The nanobody covers a mostly helical face of its target. Stretches of three helices form the bulk of this face, and a short acidic loop borders it. The surface mixes aromatic rings with charged side chains of both signs, so a binder meets places to pack and places to pair charge. The target is a putative HDIG domain-containing protein from Clostridium, and the sequence used may be only one domain of it.

Target sequence: MNNSVFILECKMEGIVNMIYRIKQFLWHIISPFKPIDYIFLRNYLDKEEMDLFCDLRSAEKQHCIRVAKASLQYINNGEFSEAHSSLDKTWFMKVCLLHDIGKRFGSLSIIDKSLLVIISKLFKNSMNKYMNINKVDVYYNHPLKGYECLKELNKYDERLLYIIKNHHNYKIKGDEMLDILIHFDNLN

Starting nanobody sequence: QVQLVESGGGSAQPGGSLRLSCAVSGSIFNIVEVGWFRQAPGKQRELVARILARRDRTNYADSVKGRFTISRDNGWNTVYLQSNSLKPEDSAVYYCNVQGTGDRPWDVKKYWGQGTQVTVSS

Predicted structure:
């Protein structure tokens, strides 16, 4: 009896996890067509930053907003954490909202991302031959391009610029704010 | 429905040890952080230890560094707090805390257990 209930619960967990992944996929497809939360953006971005952000494609705008909102909920939920109590929330929301600003120069569409995943799985050695070099370059180098764009504005501390430059450098250890950004970037 | 159930509390003598456990059940799709907090009578709840899921980064309150160790199993089904060299000042209700996503990856929720009492004789 207990073993039968446990086996059924394990099967239910697998089904629930599959439904979750299907919902997640559907949310990403629908995301570019949802209204942009400009009220949320105006809470954290000044006019110059808003102009930069608005050059992003709708899908990238929604992605950055999801990352920022998830990070804010996490930070607000952890009111007793030493790291959270000393954190400048406005500063970190700018990190989240601007982390992909380098994608202004030719970001991948949802279709391009789907094709890239399919091509990389099926034709690993052929991917470089058939891909748009500019789009591939931005996909892999947008942290550096975002860093360079924001650095030229001469209004950000080196810590913010470092996090944005390195948000795809998964080898860095011991950096809590970078780990938080990477975590929610990967989920969203 | 997510449930956190603490166990392993009780009485100890100064210098003794206790191992606290927190069983995590329910639908948490992506764990962000797990932690142990404590609250002594008349005091605010304070962080004791936590693990950030990315890279298993741990942090400890200064008062417990070197004496307490937070850990977890591979599936995040159980979180542990090994409490060594206990002092009377460690007496408190210890709470397990988990932050994780619900149905949506941008929806981060916080969950608390009901607490387990740790009492270290003076």

Residues are numbered sequentially along each chain, not by an antibody scheme. Both the structures and the outcomes below come from computation, judged at the predicted interface; none were measured.

In the starting model, CDR1 lay near target residues Tyr20 and Tyr74, CDR2 near Glu176 and Asp179, and CDR3 along Trp27, Tyr74 and Asn77. The starting design was the first parent.

## Trial 1: Gln99Leu and Trp106Tyr

Both edits were in CDR3. Gln99 packed on target Tyr74 and Asn77 and hydrogen-bonded to Asn77, while Trp106 packed on target Trp27 and Arg66. The pair was predicted to be strongly deleterious, and the parent stayed. The model did not settle on a reliable pose, so new contacts cannot be read. Leucine cannot replace glutamine's side-chain hydrogen bond, and tyrosine is smaller than tryptophan; either loss may have contributed.

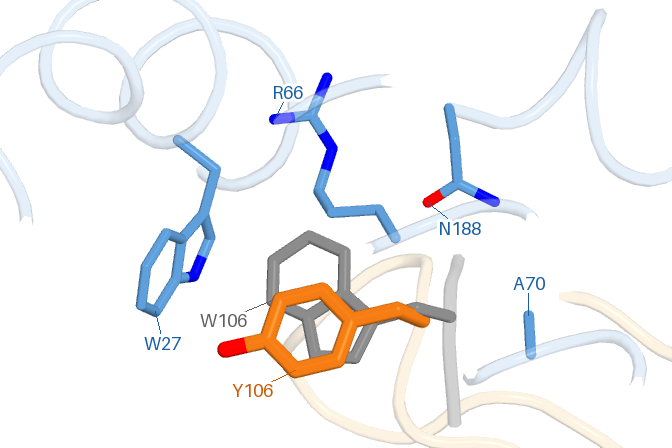
Trp106Tyr near target residues Trp27, Arg66, Ala70 and Asn188, with the old side chain gray, the new one orange and the target's residues blue. The close-ups each come from a single predicted structure, whose polar contacts are dashed; the text counts only contacts that most of the models share.

## Trial 2: Ser27Thr and Leu52Asp

Ser27, in CDR1, only grazed target Val16. Leu52, in CDR2, made slight contact with target Tyr74, Asp179 and Ile180. Predicted binding was far weaker with both edits, and the parent was kept. No trustworthy interface emerged. Aspartate probably suited its site poorly, since it put a negative charge near the target's Asp179 and Glu176.

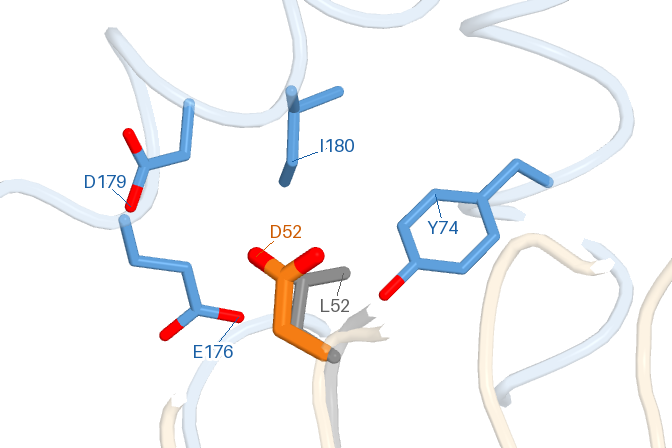
Leu52Asp, with the variant laid onto the parent's pose, near target residues Tyr74, Glu176, Asp179 and Ile180.

## Trial 3: Asp103Phe and Arg104Ile

These CDR3 neighbors faced the first target helix. Asp103 came only marginally near Tyr20 and Lys23, and Arg104 packed on Trp27. Together the edits were predicted to be neutral, so the parent did not change. The binder sat in a different pose, in which neither Phe103 nor Ile104 held a lasting contact with the target. The contacts at these two positions do not explain why the score held.

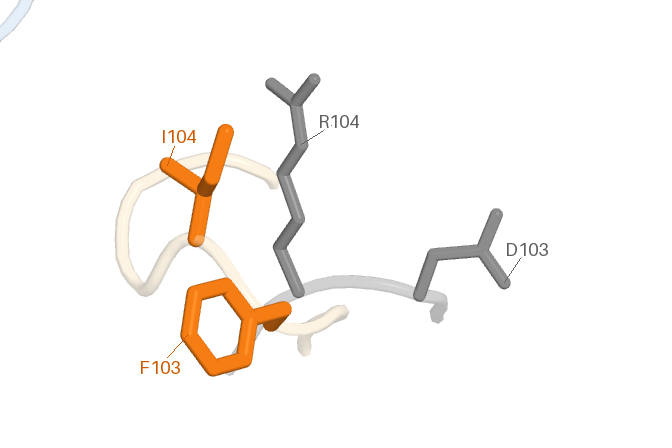
Asp103Phe and Arg104Ile, with the old binder laid onto the new pose; no target residue is close enough to be drawn.

## Trial 4: Arg104Ser and Pro105Val

Arg104 packed on target Trp27, and the adjacent Pro105 packed on Gln24 and Leu187. The double edit came out far behind in the prediction, leaving the parent in place. Its pose was too uncertain to interpret. Serine is much shorter than arginine and may not have covered Trp27, but the effect of Pro105Val cannot be separated from this.

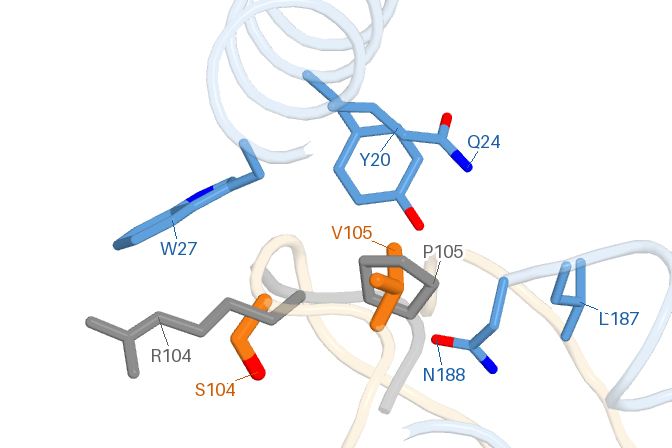
Arg104Ser and Pro105Val, with the variant laid onto the parent's pose, near target residues Tyr20, Gln24, Trp27, Leu187 and Asn188.

## Trial 5: Asn30Gly and Arg54Ala

Asn30, in CDR1, hydrogen-bonded to target Tyr20 and packed on Leu187. Arg54, in CDR2, packed on Asp179, Ile182 and His183 and formed a salt bridge with Asp179. Making both edits left the design greatly inferior by the score, and they were not carried forward. The modelled interface was not dependable. Both replacements are small and cannot form the original side-chain interactions, a likely cause of the drop.

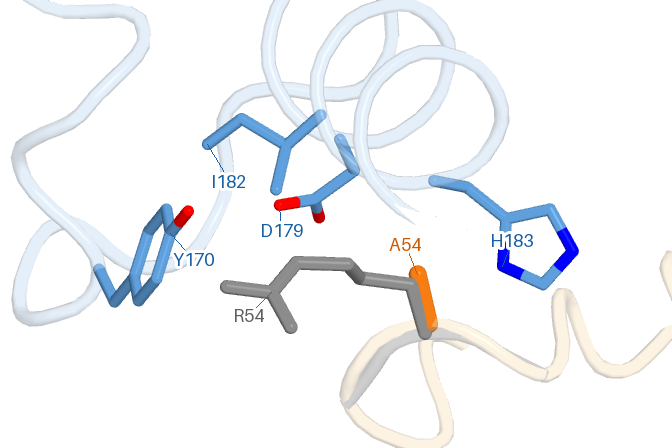
Arg54Ala, with the variant laid onto the parent's pose, near target residues Tyr170, Asp179, Ile182 and His183.

## Trial 6: Val32Thr and Leu52Val

Val32, in CDR1, packed on target Tyr74, His183 and Phe184; Leu52, in CDR2, had only light contact with Tyr74, Asp179 and Ile180. The modelled interaction became much weaker, so the parent stood. Again no firm placement was available. Threonine brings a polar group to a site lined partly by aromatic rings, and valine is shorter than leucine; both changes could have reduced packing.

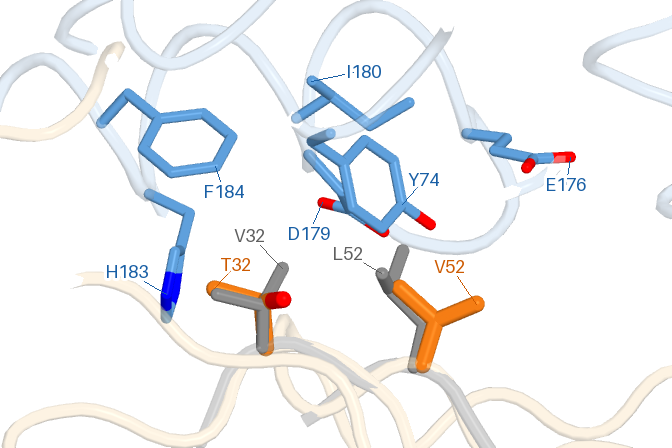
Val32Thr and Leu52Val, with the variant laid onto the parent's pose, near target residues Tyr74, Glu176, Asp179, Ile180, His183 and Phe184.

## Trial 7: Phe29Ser and Trp106Tyr

Phe29, in CDR1, packed on target Val16 and Tyr20. Trp106, in CDR3, packed on Trp27 and Arg66. This combination was predicted to be highly deleterious, and the parent remained the starting design. The complex could not be placed with confidence. Serine is small and polar and gives up the aromatic packing of phenylalanine, while tyrosine offers a smaller surface than tryptophan.

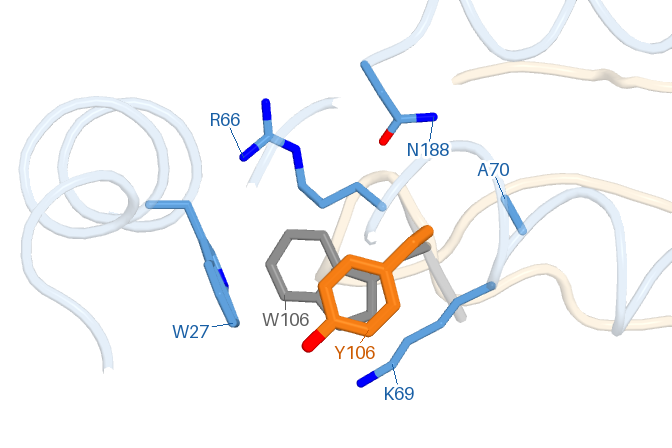
Trp106Tyr near target residues Trp27, Arg66, Lys69, Ala70 and Asn188.

## Trial 8: Arg55Ile and Gln99Glu

The side chain of Arg55, in CDR2, hydrogen-bonded to the backbone of target Tyr170. Gln99, in CDR3, packed on Tyr74 and Asn77 and hydrogen-bonded to Asn77. With both replaced, predicted binding was far weaker and the parent was retained. The new interface remained unresolved. Isoleucine cannot make arginine's side-chain hydrogen bond, and glutamate adds a charge where glutamine was neutral, but the trial does not separate the two.

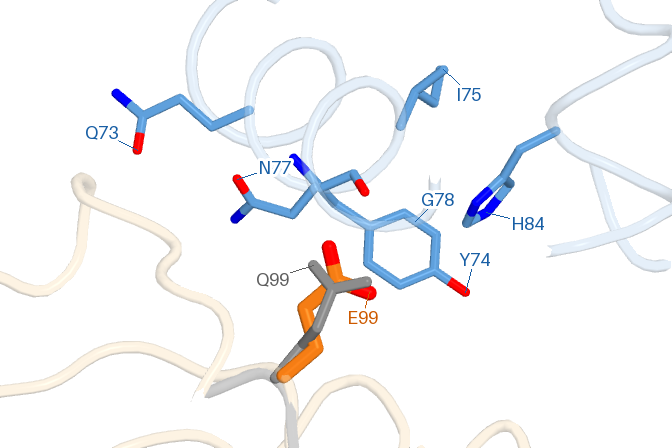
Gln99Glu, with the variant laid onto the parent's pose, near target residues Gln73, Tyr74, Ile75, Asn77, Gly78 and His84.

## Trial 9: Arg54Tyr and Asp107Arg

Arg54 packed on target Asp179, Ile182 and His183 and had a salt bridge with Asp179. Asp107, in CDR3, merely skirted Gln73. The pair was predicted to be beneficial and became the new parent. Tyr54 packed on the same three residues without the salt bridge, and Arg107 still only skirted Gln73. Elsewhere, binder Phe37 packed on Glu79, the Arg55 side chain hydrogen-bonded to the backbone of Ile172, and Asp103 gained a salt bridge with Lys23. Tyrosine's broad ring may have kept the packing, though the gain belongs to the pair.

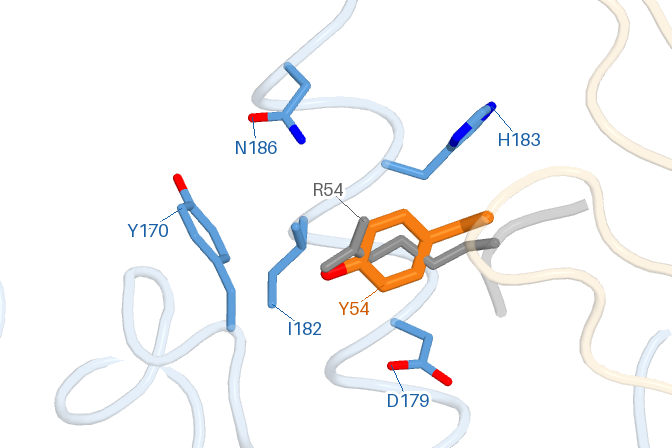
Arg54Tyr near target residues Tyr170, Asp179, Ile182, His183 and Asn186.

## Trial 10: Ala53Gly and Asp103Phe

Ala53, in CDR2, had a faint contact with target His183. Asp103 now packed on Tyr20 and Lys23 and formed a salt bridge with Lys23. The edited design was far inferior by the score, so the parent from trial 9 stayed. Its binding pose was unclear. Phenylalanine has no negative charge to pair with Lys23, a plausible part of the loss.

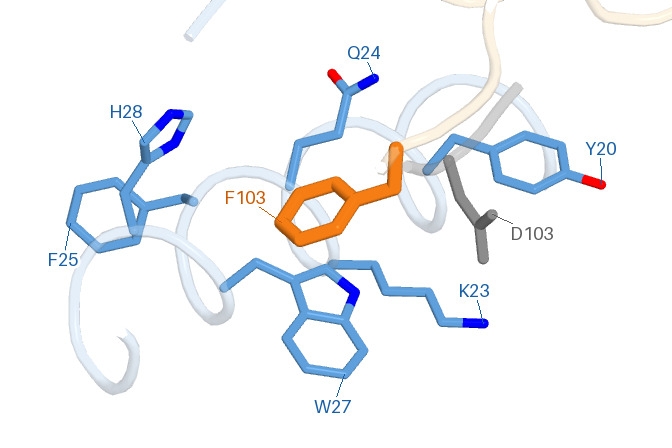
Asp103Phe, with the variant laid onto the parent's pose, near target residues Tyr20, Lys23, Gln24, Phe25, Trp27 and His28.

## Trial 11: Phe29Ser and Gly102Ser

In this parent Phe29 packed on target Val16, Asn17 and Tyr20, whereas Gly102, in CDR3, had no lasting contact. The two edits were predicted to be deleterious, and the parent was unchanged. Neither serine held the target steadily. Asp103 lost its salt bridge with Lys23, and Val108 lost its packing on Tyr74 and a backbone hydrogen bond to Asn77. Serine's small, polar side chain probably could not replace the phenylalanine packing.

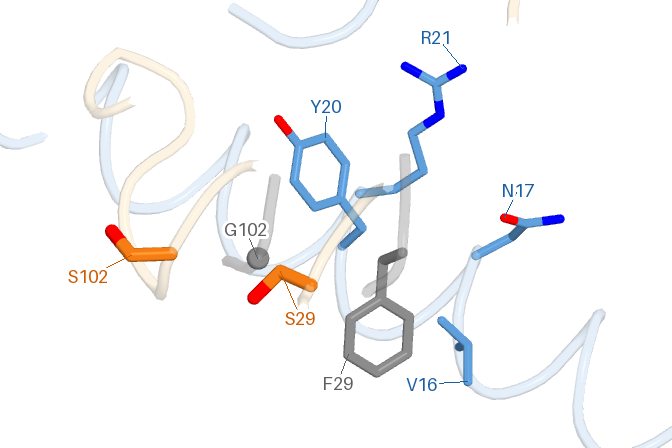
Phe29Ser and Gly102Ser near target residues Val16, Asn17, Tyr20 and Arg21.

## Trial 12: Arg55Gly and Arg57Tyr

Both arginines were in CDR2. Arg55 packed on target Tyr170, and its side chain hydrogen-bonded to the backbone of Tyr170 and Ile172; Arg57 packed on Gly174 and Glu176. The double edit came out ahead in the prediction and was carried forward as the parent. Gly55 kept only slight contact with Lys173 and Asp179, while Tyr57 packed on the same residues as Arg57 had. Tyr54 now also packed on Lys173, and the Gln99 side chain hydrogen-bonded to the backbone of Tyr74. Tyrosine's ring could plausibly take over the packing at position 57, but neither edit was tested alone.

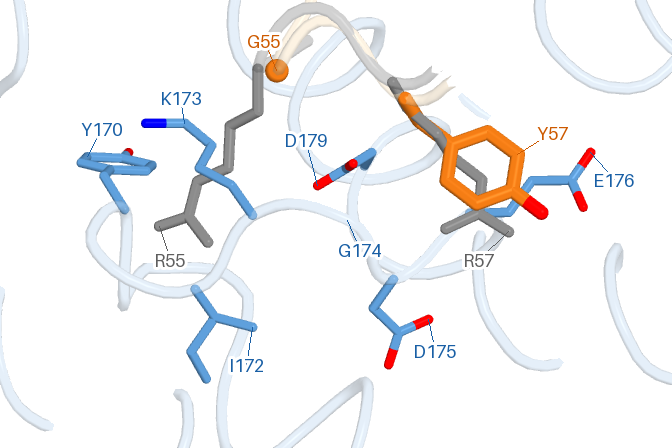
Arg55Gly and Arg57Tyr near target residues Tyr170, Ile172, Lys173, Gly174, Asp175, Glu176 and Asp179.

## Trial 13: Phe29Ile and Glu33Gln

Phe29 packed on target Val16 and Tyr20. Glu33, also in CDR1, packed on Tyr74 and hydrogen-bonded to it. With these edits the modelled interaction grew stronger, and the design became the parent. Ile29 still packed on Tyr20 but no longer on Val16. Gln33 kept its Tyr74 contacts and added a hydrogen bond to Glu82. Phe37 also packed on Glu82, and Leu47 packed on Ser81 and made a backbone hydrogen bond to it. Neutral glutamine likely sits more easily beside Glu82 than negatively charged glutamate.

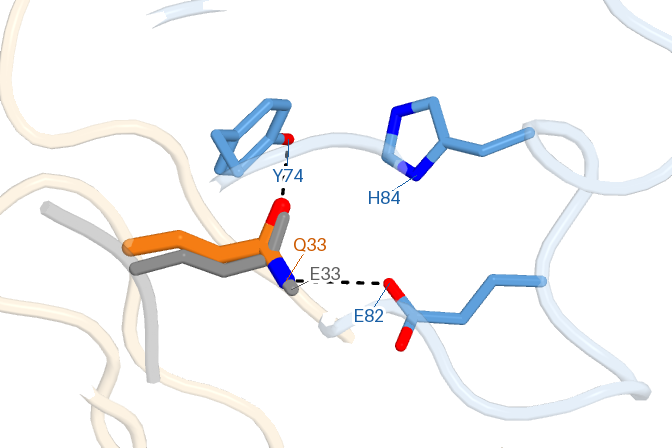
Glu33Gln near target residues Tyr74, Glu82 and His84.

## Trial 14: Trp106Leu and Lys110Tyr

Trp106 packed on target Trp27 and Arg66, and its backbone hydrogen-bonded to Gln73. Lys110, in CDR3, packed on Asn77, its side chain hydrogen-bonded to that residue's backbone, and it formed a salt bridge with Glu79. The exchange was predicted to be severely deleterious, so the parent from trial 13 held. No pose could be relied on. Leucine lacks tryptophan's aromatic surface and tyrosine lacks lysine's positive charge, so both contacts may have suffered.

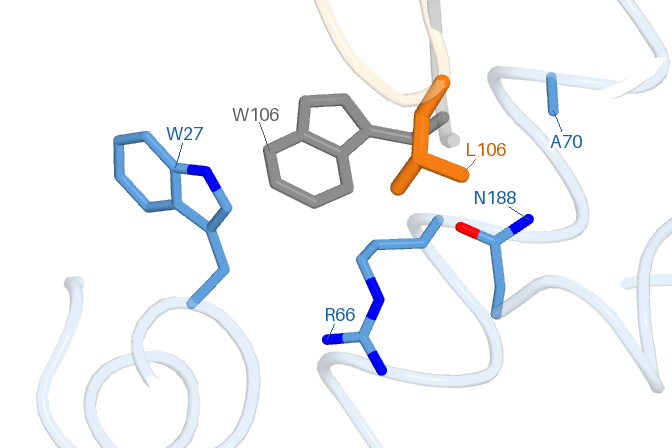
Trp106Leu, with the variant laid onto the parent's pose, near target residues Trp27, Arg66, Ala70 and Asn188.

## Trial 15: Tyr54Ile and Gly102Ile

Tyr54 packed on target Lys173, Asp179, Ile182 and His183, and Gly102 lightly met Tyr20. Predicted binding fell sharply, and the parent was not replaced. The contacts of the new side chains could not be assigned. Isoleucine has no aromatic ring to match tyrosine's, and at position 102 it adds bulk; the trial cannot say which mattered more.

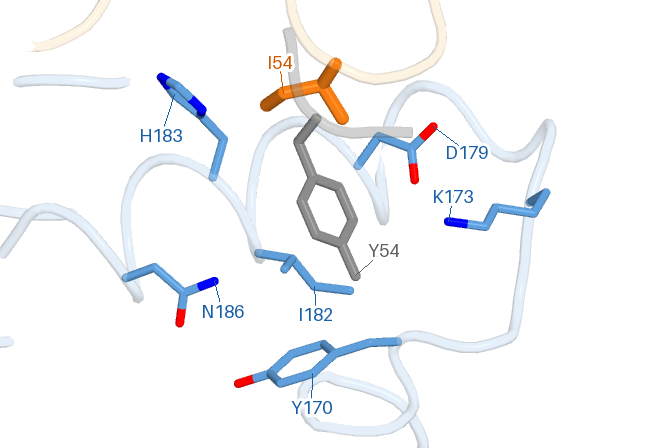
Tyr54Ile near target residues Tyr170, Lys173, Asp179, Ile182, His183 and Asn186.

## The final design

The best design overall was the parent from trial 13, predicted to be far superior to the starting nanobody. It carries Phe29Ile, Glu33Gln, Arg54Tyr, Arg55Gly, Arg57Tyr and Asp107Arg.

Final nanobody sequence: QVQLVESGGGSAQPGGSLRLSCAVSGSIINIVQVGWFRQAPGKQRELVARILAYGDYTNYADSVKGRFTISRDNGWNTVYLQSNSLKPEDSAVYYCNVQGTGDRPWRVKKYWGQGTQVTVSS

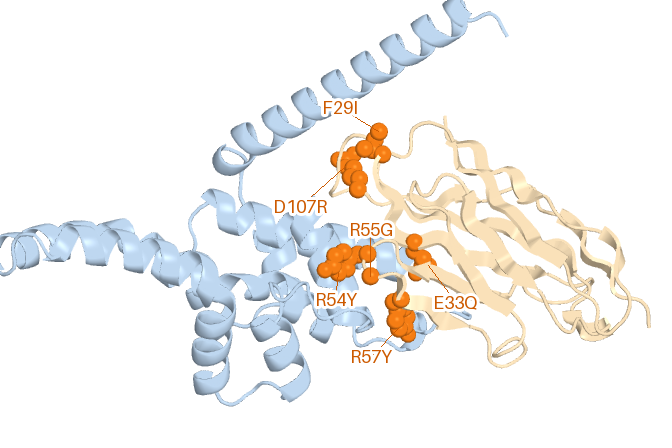
The whole final complex, with the target pale blue, the binder pale orange and the side chains that differ from the start shown as orange spheres.

## What this target wants from a binder

The predictions favor aromatic CDR2 side chains at positions 54 and 57, facing target residues Lys173 to His183. Tyrosine was in the improved designs at both, while alanine and isoleucine at 54 appeared only in losing pairs. Arg55 seems dispensable when Arg57Tyr accompanies its loss.

In CDR1, position 29 favors a hydrophobic side chain against Tyr20: serine lost in both its trials, while isoleucine was part of a gain. Position 33 favors neutral, polar glutamine near Tyr74 and Glu82. Val32 and Asn30 are best kept, though their replacements were tested only in pairs.

In CDR3, the safest course is to keep Trp106 against Trp27 and Arg66, Gln99 against Tyr74 and Asn77, and Lys110 near Glu79. Every replacement tried at these positions belonged to a losing pair. Asp103 can pair with Lys23 in the later pose, although its loss was neutral in trial 3.

The predictions advise against small or polar replacements at packing positions, and against added negative charge near Asp179, Glu176 and Glu82. Because every trial combined two edits, these remain leads to test singly, not settled rules.